The target is SecB, a bacterial protein-export chaperone: MATAQPPAPETPAQQFSIQKIYLRDVSFENPNAPHVYSGTTWEPKMDLGIESSNRKVKEEQYEVVLKVTIEAKIEDKTAYLIEVHQAGIFMARGFDEAGLGPLLGSFCPNILYPYAREAVTSLATNGGFPQLLIEPINFDALYAQSQEQGQAPTTANA

The starting design is a 65-residue minibinder: QEFSEREQIMAKYNRDFRRLLRAFRALLERIRRRGMTPSDFATYEALERQMEELDAEYLEALRRL

Predicted complex (target, then binder):
């Protein structure tokens, strides 16, 4: 429940636009084909990974990349591995740091997520697997978690 | 070929999701051409709520199986 809404332009000086949305990278692995199709029950354990990043690409323009990873397992054997890097170029003018952070870290990833969801669903179907339903993601909560840490660990986990 | 109740729920979800995605794409194309207006933001928020409601509806339907 403690989700803040993504910021939006609130003053005439603030401007936001979407310049382009594109798949930056895609991978699909079906490592146990064709034997994976011999099972009788499709009740996979799904491991979903969500990460986002952004970088300034020129004045007031940012690339935001939403990385979605999915591993589906049946009885500890991998059915498929999916990795999608869904990206967009966004123009954001007139935002201070307090506004720009949530804009790039939550609002933009939230815009990209429906596209990433369709990409992963299509890959699973094209792999010969049942339609994929992935859980909703609270990007405001993910952004808040990153702020709680103060700074993102650059290489913290070993 | 028999379709399980689960497969029928997922198929309907996929159709509903793709309908909402087309609406998102149309909105984002307008924003790409003209920038975001307050009306566009209101439309975005409405579509976001519809997506959340869709996800909740289909997760609930799956739980009842």
């Amino acid at each position: 429940m403690a989700t803040a809404q993504p910021p939006a332009p609130e003053t005439p000086a603030q401007q936001f636009s979407i310049q382009k949305i594109y798949l930056r990278d895609v991978s699909f692995e079906n490592p146990n084909a064709p034997h994976v199709y011999s099972g009788t029950t499709w009740e996979p354990k799904m491991d979903l990974g969500i990460e986002s990043s952004n970088r300034k690409v020129k004045e007031e323009q940012y690339e935001v990349v939403l990385k979605v990873t999915i591993e589906a397992k049946i009885e500890d054997k991998t059915a498929y591995l999916i990795e999608v890097h869904q990206a967009g170029i966004f123009m954001a003018r007139g935002f201070d740091e307090a506004g720009l952070g949530p804009l790039l870290g939550s609002f933009c990833p939230n815009i990209l997520y429906p596209y990433a969801r369709e990409a992963v669903t299509s890959l699973a179907t094209n792999g010969g697997f049942p339609q994929l339903l992935i859980e909703p993601i609270n990007f405001d909560a993910l952004y808040a978690q990153s702020q709680e840490q103060g700074q993102a660990p650059t290489t913290a986990n070993a | 070929q028999e379709f399980s109740e689960r497969e029928q729920i997922m198929a309907k979800y996929n159709r509903d999701f793709r309908r909402l995605l087309r609406a998102f794409r149309a909105l984002l194309e307008r924003i790409r051409r003209r920038g975001m207006t307050p009306s566009d933001f209101a439309t975005y928020e409405a579509l976001e709520r519809q997506m959340e409601e869709l996800d909740a509806e289909y997760l609930e339907a799956l739980r009842r199986l």

The binder's two helices, joined by a loop, lie across a helical stretch of the target running from F107 to S122. This surface offers nonpolar side chains at F107, I111, P114 and Y115, with the charged R117 and E118 beside them. It is flanked by a strand around the target's I18 and a loop that includes Q131, L133 and P136.

All structures and binding changes here are computer predictions, with nothing measured in a lab. Each variant is built from the best design so far, the incumbent, and compared with it. Edits always name binder residues.

What happens with F41H, Y44W, M51G and L62S together? On the second helix, F41 rests against the target's A8 and F107, while Y44 lies on F107 and I111 and hydrogen-bonds to N110. M51 grazes P114 and R117, and L62 has no lasting contact. Predicted binding is greatly reduced, and the variant cannot be placed reliably. Reshaping both rings near F107 may spoil the fit, and glycine may weaken the helix, but these effects cannot be separated.

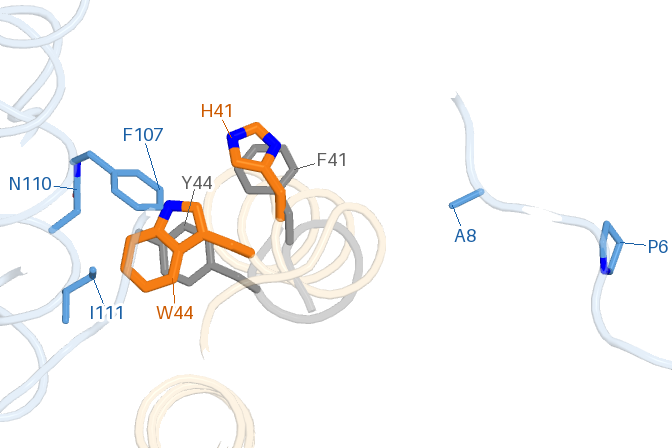
Y44W and F41H near the target's A8, F107, N110 and I111, with old side chains gray, new ones orange and target residues blue. In every panel, a dashed line is a polar contact in that particular model; the text goes by what most predictions agree on, which may be fewer bonds.

How does the pair R25Y and E48N fare? R25, on the first helix, lies against the target's Y115 and forms a salt bridge with E118. E48, on the second, hydrogen-bonds to N110. The variant comes out behind in the prediction, with its position uncertain. Tyrosine cannot supply arginine's positive charge and asparagine has a shorter reach than glutamate, so either edit could be responsible.

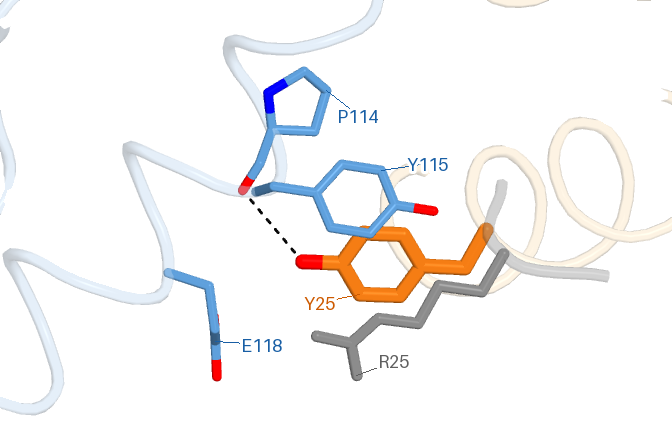
R25Y beside the target's P114, Y115 and E118.

What do L28F and F41Y do? L28, on the first helix, sits among the target's I18, I111 and Y115, and F41 touches A8 and F107. Predicted binding is improved, making this the incumbent. F28 keeps leucine's partners, Y41 has no consistent contact, and E48 loses its hydrogen bond to N110. The ring at 28 may fill its space well, but the contacts do not explain the gain.

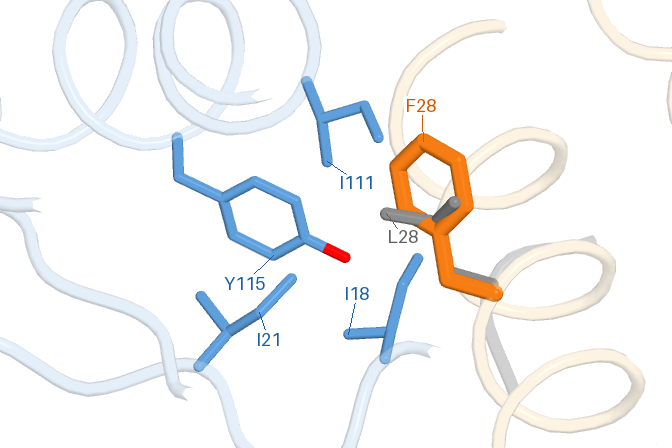
L28F among the target's I18, I21, I111 and Y115.

Where do R32M and M51L lead? R32, late in the first helix, touches the target's I18 and Q19, while M51 only brushes R117. This variant comes out ahead in the prediction, and both edits are kept. M32 meets I18 and I21, and L51 stays at the fringe of P114 and R117. Shedding a positive charge beside these isoleucines may help, though the edit at 51 could also contribute.

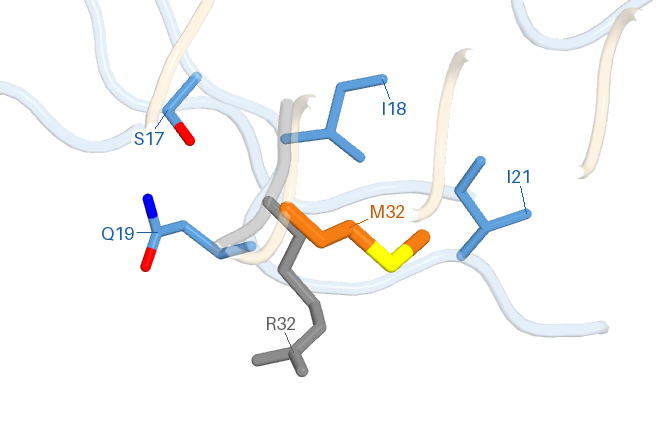
R32M next to the target's S17, I18, Q19 and I21.

What is the effect of I31S with M32D? I31 lies against the target's S17 and I18 and makes a backbone hydrogen bond to S17, while M32 touches I18 and I21. Predicted binding is essentially unchanged, so the incumbent stays. Both new side chains merely skim the strand. Meanwhile the binder's F28 reaches I21, M36 reaches I18, and Y44 hydrogen-bonds to N110, which may compensate. Large nonpolar residues appear dispensable at 31 and 32.

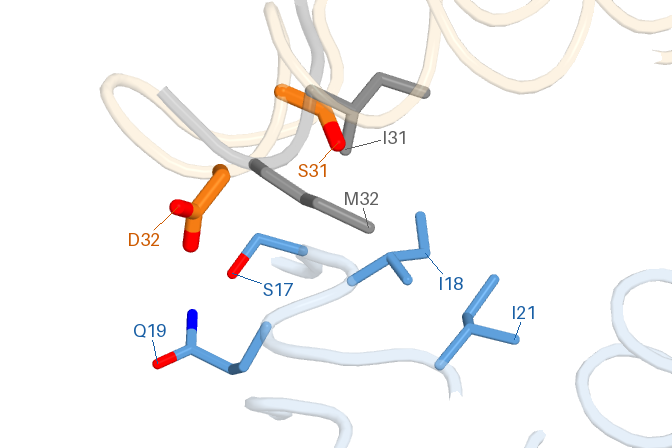
M32D and I31S along the target's S17, I18, Q19 and I21.

How do L21D, F28Y, M36R and Y44F work as a set? L21, on the first helix, touches the target's P114 and E118, and F28 meets I18, I111 and Y115. M36, in the loop, pairs its backbone with F16 and rests against F16 and F107, while Y44 covers F107 and I111. The variant falls far behind in the prediction and finds no dependable placement. Aspartate at 21 could repel E118, and arginine at 36 brings charge to an aromatic patch, but neither is tested alone.

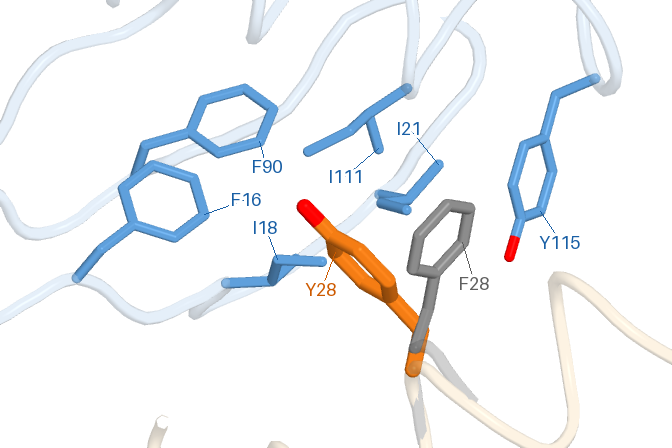
F28Y near the target's F16, I18, I21, I111 and Y115, with the variant laid onto the earlier design's pose.

What about M10L, Y13D, F28M and I31H, all on the first helix? M10 contacts the target's Q131, L132 and L133, and Y13 hydrogen-bonds to R117 while leaning on L133. F28 and I31 meet I18 and its neighbors. Predicted binding is sharply reduced, leaving no trustworthy contacts to read. Losing the long aromatic side chain at 13 is one plausible cause among several.

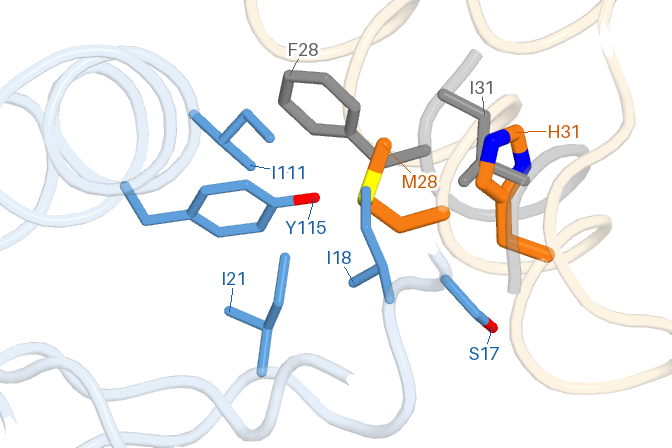
F28M and I31H near the target's S17, I18, I21, I111 and Y115.

What follows from Y13A, Y44M, L51I and D55T? Y13 touches the target's R117 and L133, Y44 covers F107 and I111, and L51 grazes P114 and R117. D55, on the second helix, forms a salt bridge with R117 and touches P136. The prediction puts this variant far behind, in a different pose. A13 and M44 make no stable contact, I51 moves to N110 and I111, and T55 brushes I111. Removing both hydrogen-bonding partners of R117 may have released the original arrangement.

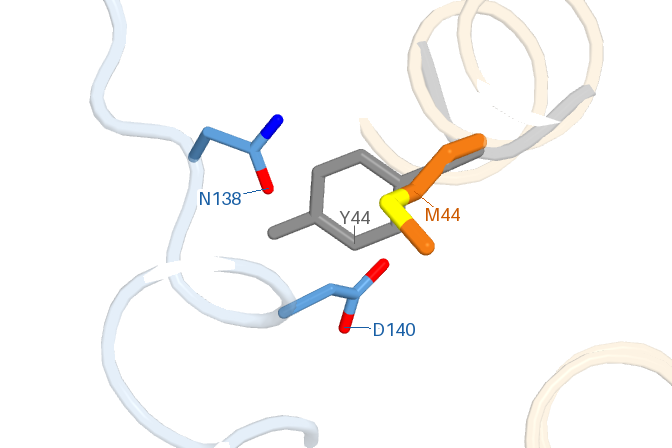
Y44M with the target's N138 and D140, the old binder laid onto the new pose.

What does D55T do by itself? The edit replaces the aspartate that pairs with the target's R117 and touches P136. Predicted binding is greatly reduced, and no reliable pose emerges. Threonine is uncharged and less suited to a helix, so the likely cost is the salt bridge, perhaps along with some helix stability. This edit alone could account for the previous result.

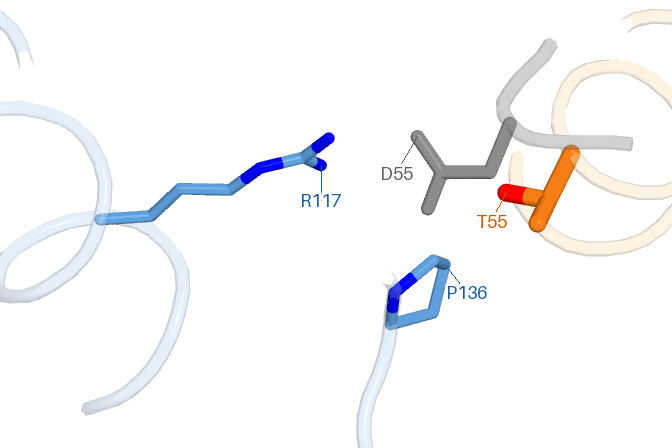
D55T beside the target's R117 and P136.

How does L51D compare with the incumbent? L51 has only slight contact with the target's P114 and R117. The variant comes out behind in the prediction. D51 forms a salt bridge with R117 and touches P136, but the pose shifts, and the binder's F17 loses P114 while Y44 loses I111. The new charge pair seems to draw the binder away from useful nonpolar contacts.

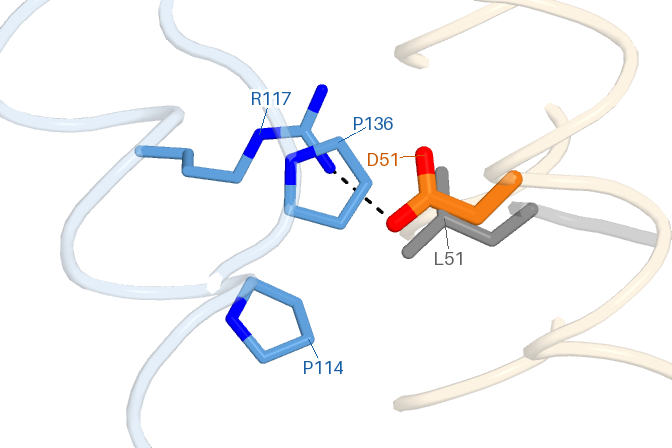
L51D near the target's P114, R117 and P136.

What comes of N14Y and Y44Q? N14, on the first helix, hydrogen-bonds to the target's Q131, and Y44 covers F107 and I111. Predicted binding is reduced. Y14 touches T121, Q131 and L132 and hydrogen-bonds to T121 and the L132 backbone, whereas Q44 retains only F107. Losing the ring at 44 may outweigh those additions, although the bulk at 14 could carry its own cost.

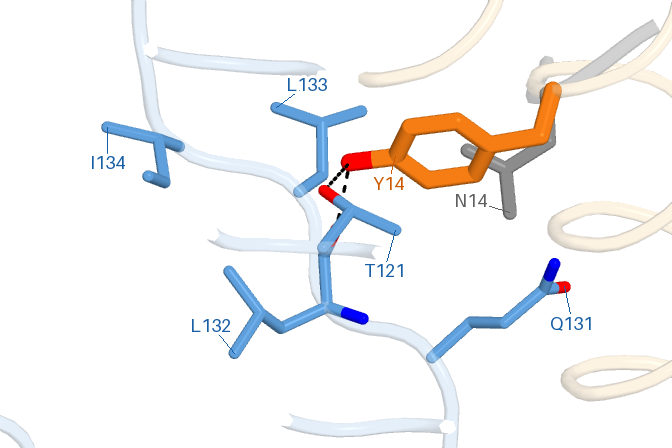
N14Y among the target's T121, Q131, L132, L133 and I134.

Does E7Q make a difference? E7, early in the first helix, has no regular partner on the target. Predicted binding is improved, and the edit joins the incumbent. Q7 hydrogen-bonds to the backbone of the target's Q131, and the binder's Y44 and E48 regain hydrogen bonds to N110. An amide can donate a hydrogen bond to a backbone carbonyl, which a charged glutamate cannot, and this probably explains the gain.

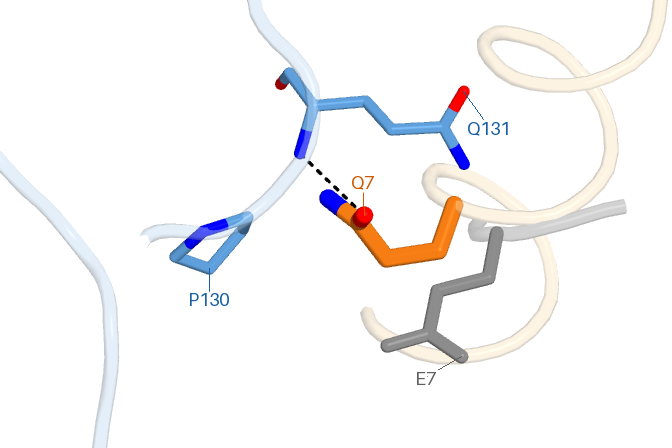
E7Q beside the target's P130 and Q131.

How does D55T behave with Q7 in place? D55 still pairs with the target's R117 and touches P136. Once more the variant lands far behind in the prediction. T55 keeps the P136 contact but has no salt bridge, which strengthens the inference that the charge matters.

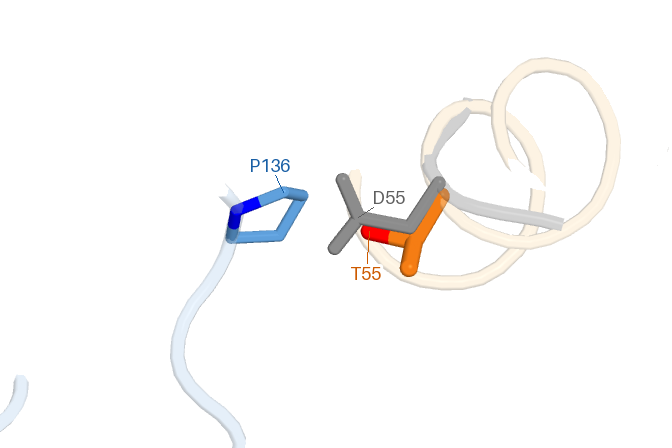
D55T by the target's P136, with the old binder laid onto the new pose.

What happens when F3L, L21M, Y41F and D55E are combined? F3, near the binder's start, rests against the target's W42 and P130. L21 touches P114 and E118, Y41 now meets A8 and F107, and D55 pairs with R117. Predicted binding is reduced. E55 preserves the salt bridge, but L3 loses its contacts, M21 trades E118 for Y115, and F41 keeps only F107. Elsewhere, the binder's R25 replaces R18 as the salt-bridge partner of E118, L59 reaches L133 and E135, and Y44 loses its bond to N110. The missing ring at 3 may matter, though no edit is isolated.

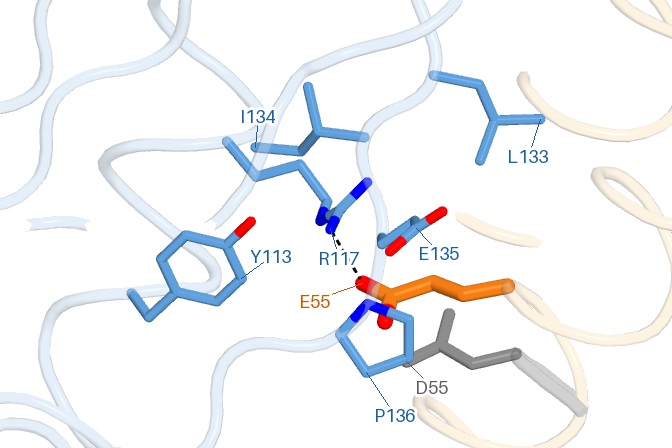
D55E near the target's Y113, R117, L133, E135 and P136.

What does P38G do? P38, at the start of the second helix, makes no lasting contact with the target. Predicted binding is about unchanged, and the edit is not adopted. G38 also stays clear, though the binder's M36 picks up the target's P9. The position appears to tolerate a more flexible residue.

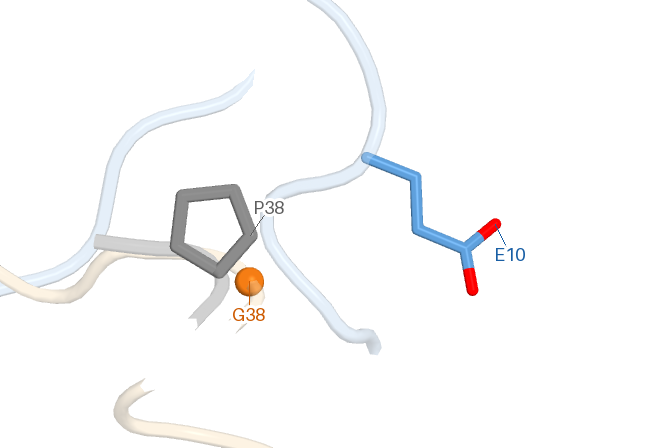
P38G with the target's E10.

And if P38G comes with M10I, A56E and E60A? M10 touches the target's Q131, L132 and L133, while the other three positions, on the second helix, have no regular contacts. This variant comes out ahead in the prediction and becomes the incumbent. I10 keeps the same partners, the others remain out of contact, and Y41 loses F107. Isoleucine may fit the target's loop more snugly, but the contacts offer no clear explanation.

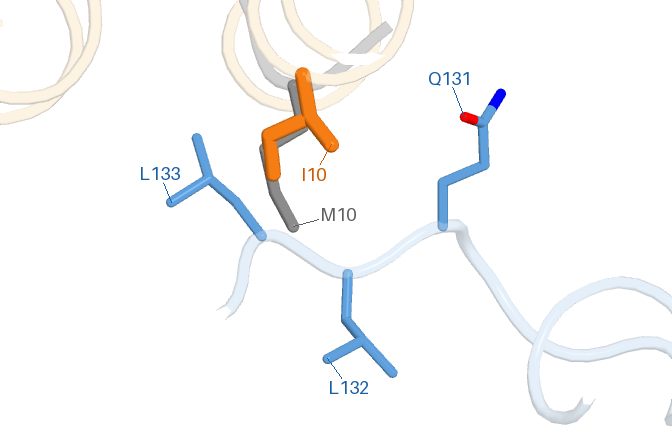
M10I against the target's Q131, L132 and L133.

How do F28D, E45M, E52D and E57R fare together? F28 sits among the target's I18, I21, I111 and Y115. On the second helix, E45 grazes P6, and E52 and E57 have no consistent partners. Predicted binding is improved, and all four edits are kept. D28 gives up I111 but still touches I18, I21 and Y115, and it hydrogen-bonds to Y115. The other new residues make no stable contact, while Y41 regains F107 and E48 loses its bond to N110. Pairing with the tyrosine hydroxyl may offset the cost of a charge among nonpolar residues, though the credit cannot go to D28 alone.

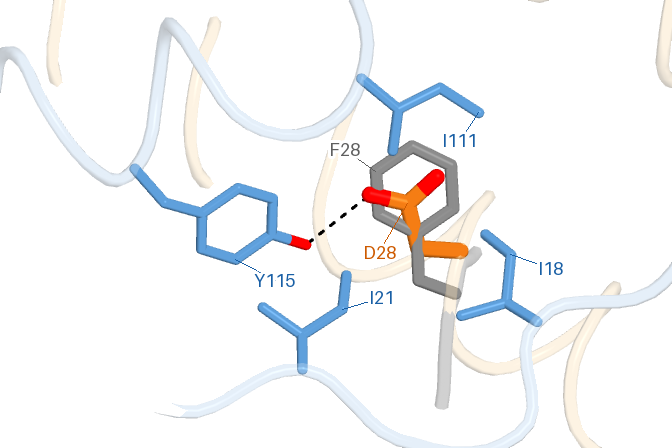
F28D among the target's I18, I21, I111 and Y115.

That variant is the best overall, far ahead of the start in the prediction and with a confidently modelled interface: QEFSERQQIIAKYNRDFRRLLRAFRALDERIMRRGMTGSDYATYMALERQLDELDERYLAALRRL

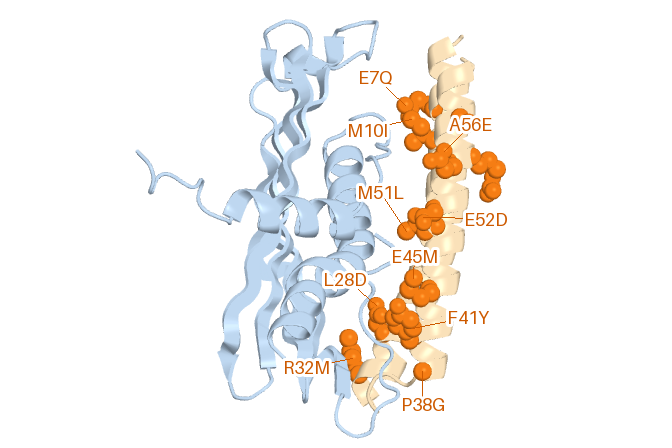
The final complex, target pale blue and binder pale orange, with side chains that differ from the start shown as orange spheres.

The predictions most clearly favor an acidic residue at binder position 55, facing the target's R117, and an amide at 7 that can bond to the Q131 backbone. Both rest on edits made alone. They also favor keeping the rings of F3 against W42 and P130, Y13 against R117 and L133, and Y44 against F107 and I111, although these were changed only in combinations.

In the best model, the binder's nonpolar I10 meets the Q131 loop, F17 and L21 cover P114, and M36 lies on F16 and F107. Its R18 pairs with E118, and R25 leans on Y115. Position 28 accommodates either a nonpolar side chain or an aspartate bonded to Y115, and positions 31, 32 and 38 look tolerant.

The predictions argue against threonine at 55, against aspartate in place of leucine at 51, and against replacing several established contacts at once. On this surface, an added salt bridge or hydrogen bond appears to help only when the rest of the binder stays well seated.